Engineer: The target is a bacterial SCP2 domain-containing protein.

Target sequence: MRFSLLLYALYAALRVASKTHKGFRHFIRKARVKILIKTAAGEPARLFIFDQGRISSLPGDHADYDAALVWKDAAAGFSVMTSRKKDAVFNAAARGDLKVLGMSVYAMWFQEAIDQLM

Starting minibinder: MTKAERVVTQLLREARDAETPKEALASLAKAIVILRKAGEPHFVRILELFLKAIDPEELERIYEAAAEALEEEGTLEEIFNN

Co-folded model of the target and the binder:
Amino acid sequence: MRFSLLLYALYAALRVASKTHKGFRHFIRKARVKILIKTAAGEPARLFIFDQGRISSLPGDHADYDAALVWKDAAAGFSVMTSRKKDAVFNAAARGDLKVLGMSVYAMWFQEAIDQLM
Amino acid sequence: MTKAERVVTQLLREARDAETPKEALASLAKAIVILRKAGEPHFVRILELFLKAIDPEELERIYEAAAEALEEEGTLEEIFNN
């Protein structure tokens, strides 16, 4: 439940940033990218849809992603995504707590989009 | 679902759907104030990422207005004293 709420909070925050943050708006203005964030069990899951400046999302384990960020479990996902350590995502991937499926260029794009806001 | 979670979820929906940046930030700030009082610093950190571009003095005023609005509405009392 907490990880599901975290994914929704991220979605809501991205929607707000698309209205308030000029650099972020510029970065996403031409992108057509679908990013799935889920656990290995298949839930919680949320598909984040970037469509030429518009952001939407759908709950659930949708297969039509360009890239998927697959956390070992909800606890790992929650812990790493809320970490203050700047290399937490990299270390999680290195130890197998995070796997990237699909085309990694889209996952890198998503990370850069988030980095606009940091 | 706790009362805090329910109210925060609704505030996040309002921020998501707000027509103006000012309205969106007001709803988001209310959600953050509630989460801080609920002892959820990790959720607060995620939401605060989207406010880092705002001048610190302006952000302080936004939080003060959000806290005042929540107090006037009785929302904090409803969540934490019920």

Analyst: Every structure and binding effect discussed here is computed, not measured.

Engineer: Which label fits the binder substitution p.Glu5His: beneficial, detrimental or neutral?

Analyst: Neutral, by prediction. Glu5, in the binder's first helix, grazes target Met1 and Leu5. Histidine settles against that leucine, while small gains and losses appear elsewhere. The starting design remains the template, the best design so far, on which each trial builds.

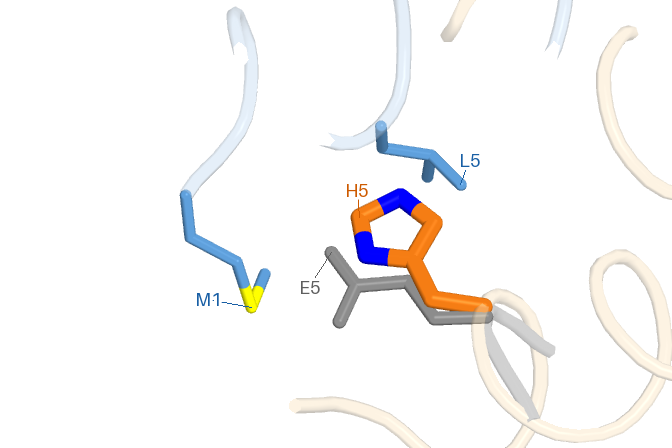
p.Glu5His beside target Met1 and Leu5, with the old side chain gray, the new one orange and target residues blue. Dashes in these pictures mark polar contacts in a single prediction; the text goes by what most predictions agree on, which may be fewer bonds.

Engineer: With p.Ile46Val, does the binder become less sticky toward the target?

Analyst: No, it is predicted to be about equally sticky. Valine is a carbon shorter, yet from this spot in the third helix it still reaches target Leu6 and Thr82.

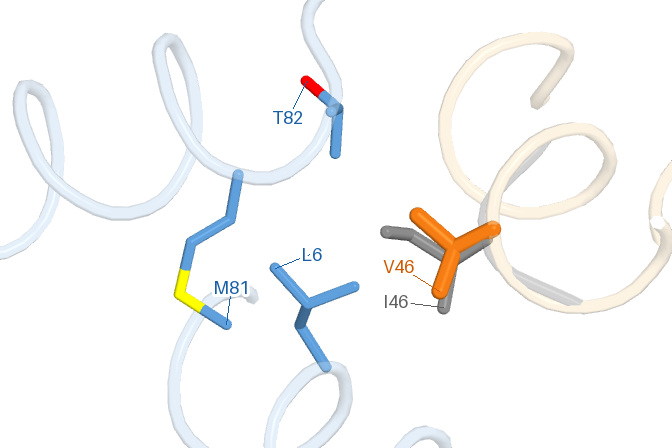
p.Ile46Val with target Leu6, Met81 and Thr82.

Engineer: What does p.Asp17Leu do to affinity?

Analyst: It leaves predicted affinity much the same. The first-helix aspartate forms a salt bridge with target Arg15, whereas leucine only brushes target Lys19. That bridge appears dispensable.

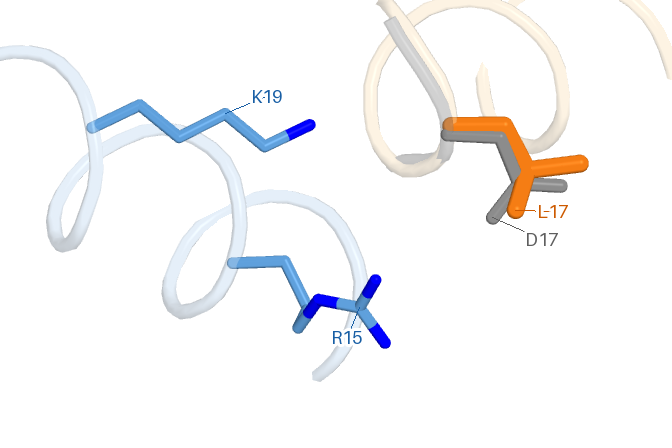
p.Asp17Leu near target Arg15 and Lys19.

Engineer: Is p.Glu40Tyr beneficial, detrimental or neutral?

Analyst: Neutral in the predictions. This loop position trades a salt bridge with target Arg2 for packing against target Met1, and binder Glu5 gains contact with target Leu5. The exchange may roughly balance.

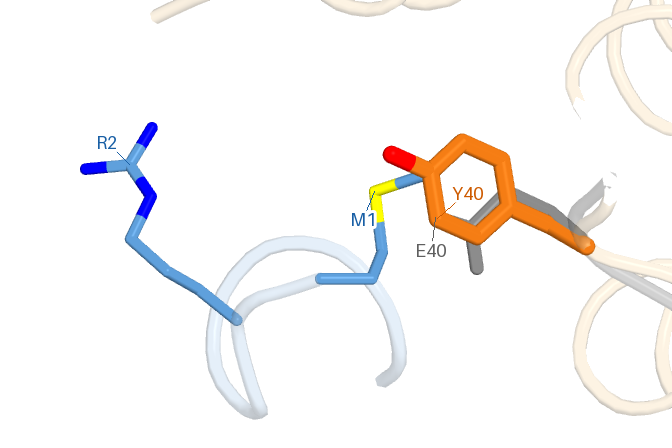
p.Glu40Tyr beside target Met1 and Arg2.

Engineer: Does p.Arg16Tyr make the binder less sticky?

Analyst: Yes, it is predicted to be less sticky. Arg16, in the binder's first helix, hydrogen-bonds to target Tyr8, lies against target Tyr11 and Arg15, and makes backbone hydrogen bonds to target Arg15 and Lys19. The variant has no reliable placement. Perhaps a broad, rigid ring fits poorly where a flexible chain can bend.

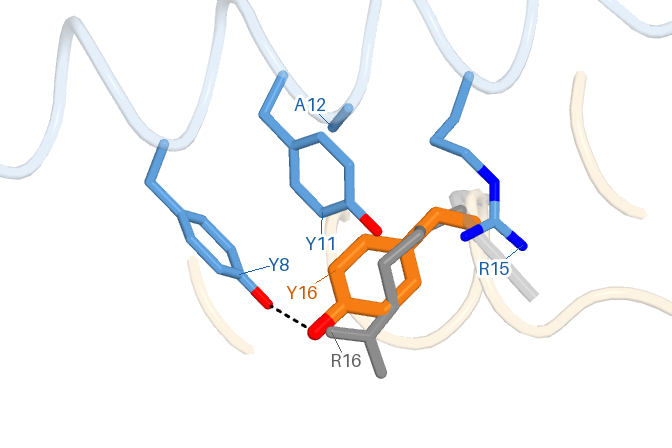
p.Arg16Tyr among target Tyr8, Tyr11, Ala12 and Arg15.

Engineer: How does p.Leu47Phe affect affinity?

Analyst: Computed affinity hardly moves. Either side chain rests on target Ala9 from the third helix. Binder Glu48 gains a salt bridge with target Arg84, while binder His42 and Ile46 lose target Thr82, so the ring seems to be accommodated without net benefit.

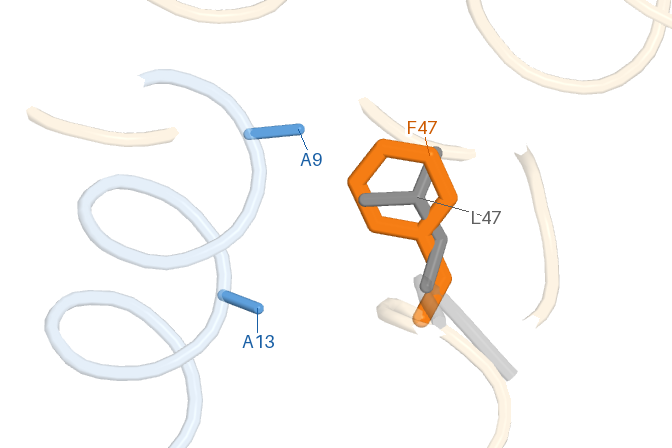
p.Leu47Phe facing target Ala9 and Ala13.

Engineer: Which label suits p.Arg16Lys/p.Asp17Phe?

Analyst: Detrimental, as modelled. The pair replaces the arginine that hydrogen-bonds to target Tyr8 and the aspartate that pairs with target Arg15. The new contacts are uncertain, and neither substitution can be blamed alone.

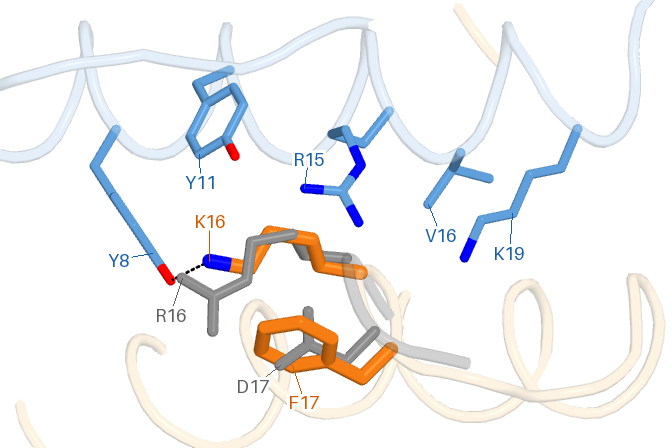
p.Arg16Lys/p.Asp17Phe with target Tyr8, Tyr11, Arg15, Val16 and Lys19.

Engineer: Is the binder less sticky with p.Pro21Thr/p.Leu47Met?

Analyst: No, expected stickiness is about equal. In the second helix, threonine keeps proline's contact with target Thr20 but not with Lys19. Methionine covers target Ala9 as leucine does, suggesting that binder position 47 accepts various hydrophobic side chains.

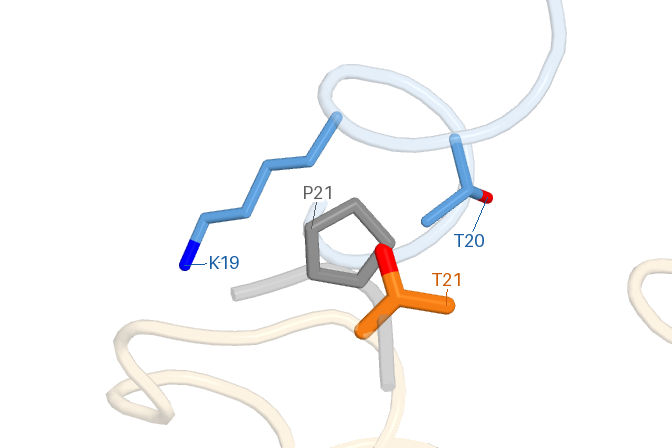
p.Pro21Thr beside target Lys19 and Thr20.

Engineer: What happens to affinity with p.Arg13Met?

Analyst: It is predicted to stay about level. The first-helix arginine only skims target Tyr8. Methionine lies more closely against the ring, apparently without adding much.

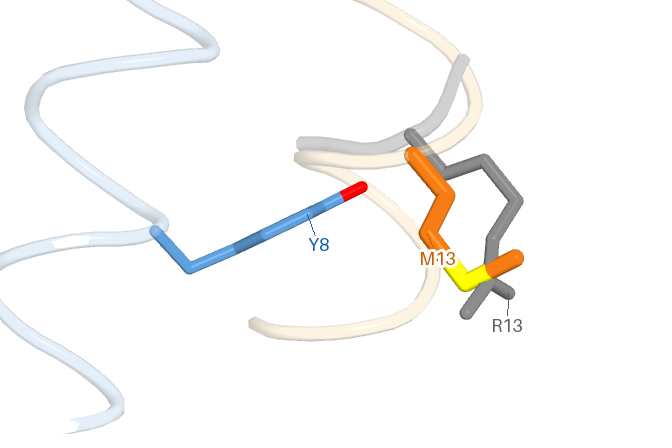
p.Arg13Met next to target Tyr8.

Engineer: Beneficial, detrimental or neutral for p.Thr9Val/p.Leu12Ile?

Analyst: Strongly detrimental, by prediction. In the binder's first helix, Thr9 lightly meets target Leu5 and Tyr8, while Leu12 nestles against target Tyr8, Ala9 and Ala12. The variant cannot be placed with confidence. Isoleucine branches closer to the backbone and may fit those small alanines poorly, but the valine could also contribute.

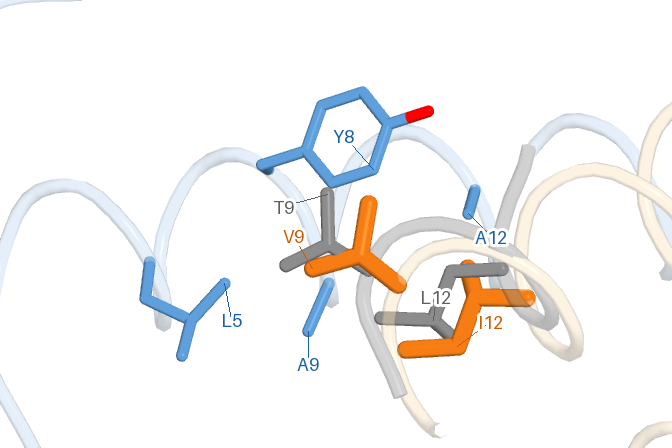
p.Thr9Val/p.Leu12Ile with target Leu5, Tyr8, Ala9 and Ala12.

Engineer: Does p.Leu28Arg/p.Glu40Asp leave the binder less sticky?

Analyst: Yes, far less sticky in the predictions. Leu28, in the binder's second helix, sits at the edge of target Val16, and binder Glu40 pairs with target Arg2. No dependable arrangement emerges for the variant. A long, charged arginine near a nonpolar surface is a plausible cause, though its effect is not separated from that of the shorter acid.

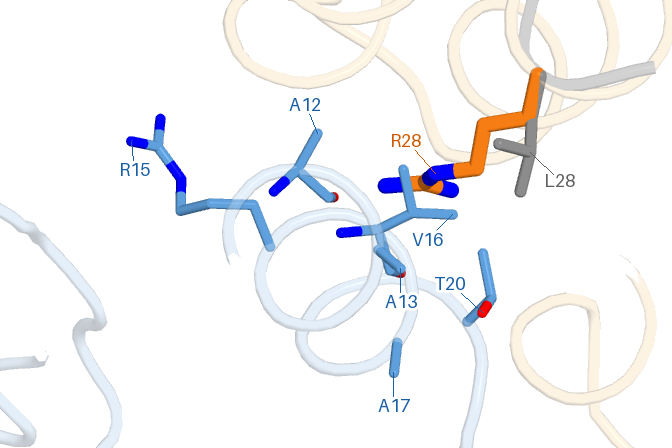
p.Leu28Arg, laid onto the template's pose, near target Ala12, Ala13, Val16 and Thr20.

Engineer: What does p.Phe43Leu do to affinity?

Analyst: It leaves modelled affinity about where it is. At this third-helix position, leucine gives up target Arg2 but retains target Leu5, Leu6 and Phe78. That oily patch does not seem to require an aromatic partner.

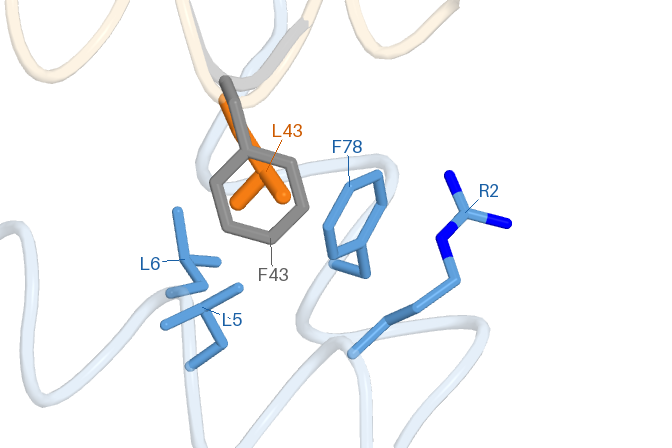
p.Phe43Leu among target Arg2, Leu5, Leu6 and Phe78.

Engineer: How would you label p.Arg16Gln/p.Pro21Ile?

Analyst: Detrimental, as computed. Polar glutamine replaces the arginine beside target Tyr8, Tyr11 and Arg15, and isoleucine replaces the proline against target Lys19 and Thr20. Without a trustworthy bound structure, the contacts cannot say which matters. The starting design is still the template.

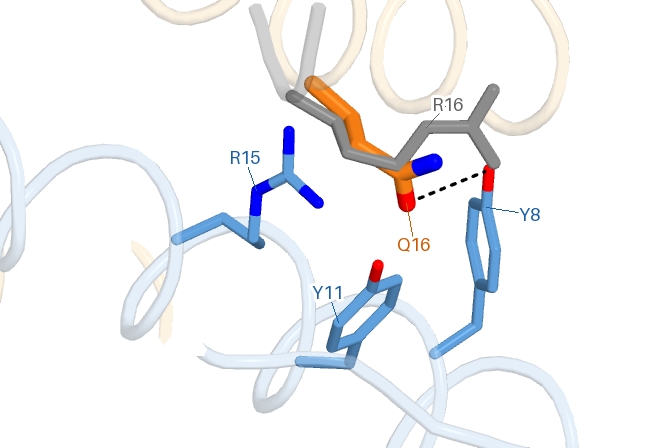
p.Arg16Gln near target Tyr8, Tyr11 and Arg15.

Engineer: With p.Arg16Ile, does the binder become less sticky?

Analyst: No, it is predicted to be far stickier, and this variant becomes the template. Isoleucine fits against target Tyr8, Tyr11, Ala12 and Arg15 and keeps the backbone hydrogen bonds. The hydrogen bond to target Tyr8 goes, as do binder Asp17's salt bridge and binder Pro21's packing with target Thr20.

The likely advantage is a compact hydrocarbon that suits the space beside the tyrosines. Removing a positive charge near target Arg15 may help, but is unlikely to suffice, since the tyrosine and glutamine variants remove it too and fare worse.

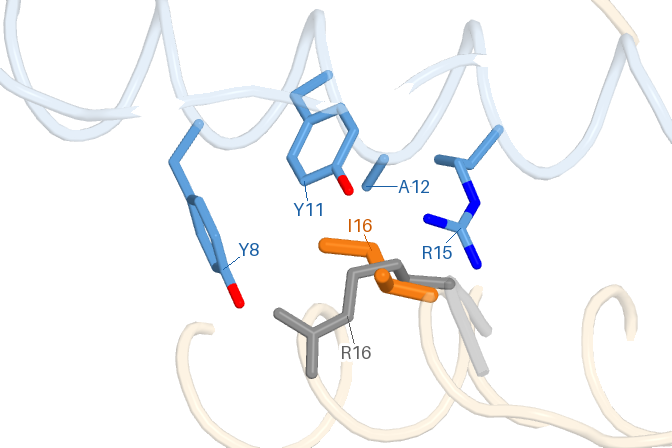
p.Arg16Ile among target Tyr8, Tyr11, Ala12 and Arg15.

Engineer: On that template, how does p.Ile46Arg affect affinity?

Analyst: Predicted affinity is essentially unchanged, so isoleucine stays. Its packing against target Leu6, Ala9 and Thr82 gives way to a hydrogen bond with the backbone of target Met81. Arginine's reach to a polar partner may compensate for the lost packing.

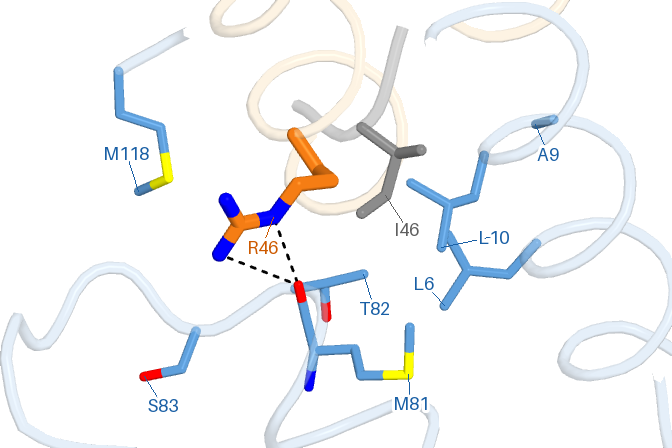
p.Ile46Arg with target Leu6, Ala9, Met81 and Thr82.

Engineer: Which label applies to p.Pro21Gly/p.His42Gly?

Analyst: Beneficial, by prediction, and both substitutions enter the template. Binder position 21 only grazes target Lys19 and Thr20, before and after. In the third helix, histidine leans on target Phe78 and Thr82, whereas glycine scarcely reaches target Leu6 and Thr82. These contacts do not explain the gain, and neither glycine can take sole credit.

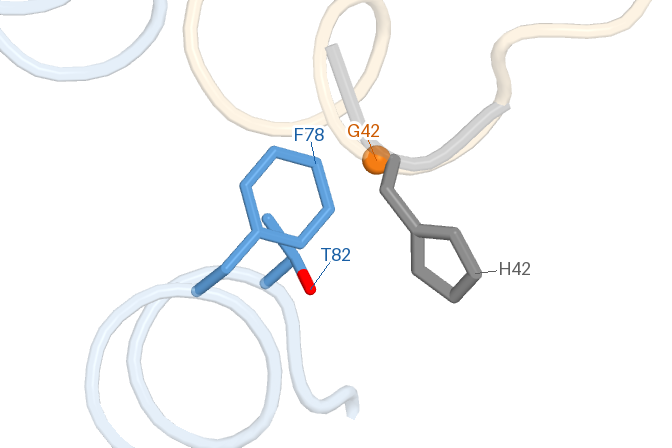
p.His42Gly beside target Phe78 and Thr82.

Engineer: Is the binder less sticky with p.Leu28Pro/p.Phe43Trp?

Analyst: Yes, it is expected to be much less sticky, so the template stands. Binder Leu28 rests on target Val16 in this template, but proline holds no stable contact, and binder Leu25 loses target Val16 and Thr20. Tryptophan keeps target Leu5, Leu6 and Phe78, exchanging Arg2 for Met1 and Ala9. Proline lacks the backbone hydrogen that helices use for bonding and may distort the second helix, though tryptophan's bulk could share the blame.

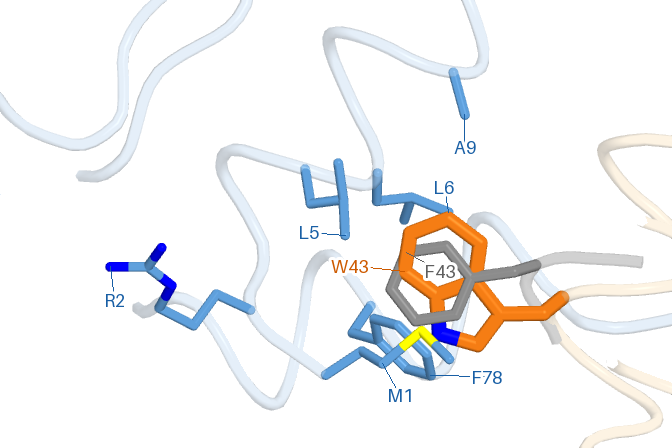
p.Phe43Trp among target Met1, Arg2, Leu5, Leu6, Ala9 and Phe78.

Engineer: What does p.Phe50Gly do to affinity?

Analyst: It raises predicted affinity greatly and joins the template. The third-helix phenylalanine contacts target Leu10, Ala13, Leu14, Ile114 and Leu117, while glycine just skims target Ala13, Val16, Ala17 and Thr20. Meanwhile, binder Lys52 gains packing against target His21 and Leu117. Removing the ring may let the neighboring loop seat more closely, so even a well-connected side chain may be an obstacle.

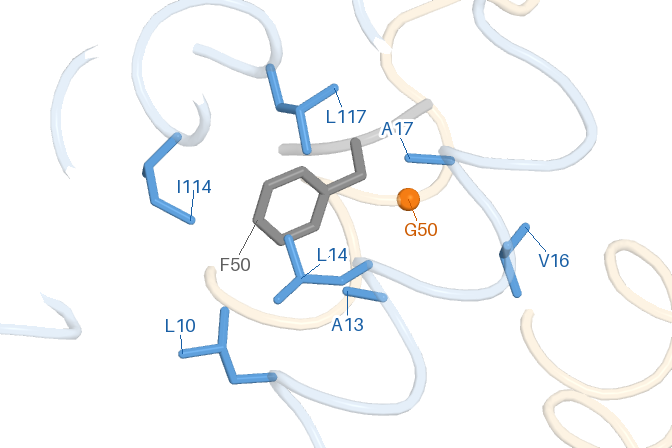
p.Phe50Gly with target Leu10, Ala13, Leu14, Val16, Ala17, Ile114 and Leu117.

Engineer: Which design ranks best overall?

Analyst: The one carrying p.Arg16Ile/p.Pro21Gly/p.His42Gly/p.Phe50Gly. It is predicted to bind far better than the start, with a confidently modelled interface.

Its sequence: MTKAERVVTQLLREAIDAETGKEALASLAKAIVILRKAGEPGFVRILELGLKAIDPEELERIYEAAAEALEEEGTLEEIFNN

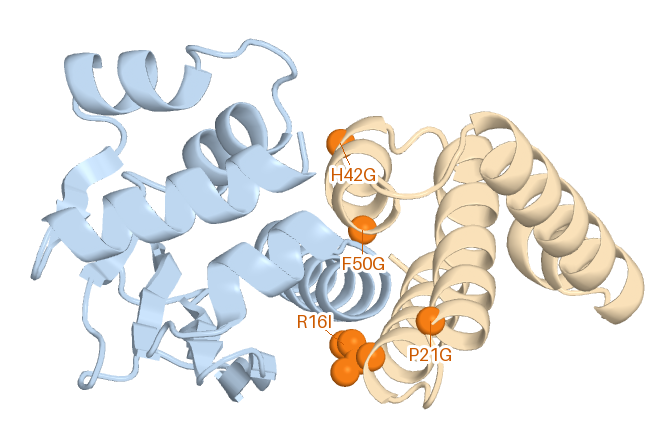
The whole final complex, with the target pale blue, the binder pale orange and side chains that differ from the start as orange spheres.

Engineer: What does this target want from a binder?

Analyst: The predictions favor well-fitted hydrophobic side chains along the target helix running from Leu5 to Thr20. Binder Leu12 and Ile16 cover the area around target Tyr8 and Ala12, with isoleucine the best residue tried at position 16. Binder Ala24, Leu25 and Leu28 gather around target Val16. Binder Phe43, Ile46 and Leu47 cover target Leu5, Leu6, Ala9 and Phe78, and tolerate some variation.

They also favor minimal bulk at binder position 50, where glycine accompanies new contacts by binder Lys52, and glycines at 21 and 42 as a pair. Polar links include a backbone hydrogen bond from binder Ala18 to target Lys19, and salt bridges from binder Glu40 and Glu48 to target Arg2 and Arg84, though single salt bridges appear to matter little.

The predictions argue against tyrosine at binder position 16, and against the pairs placing lysine or glutamine there. They most strongly disfavor p.Thr9Val/p.Leu12Ile and the pairs putting arginine or proline at 28, which makes keeping binder Leu12 and Leu28 the cautious choice.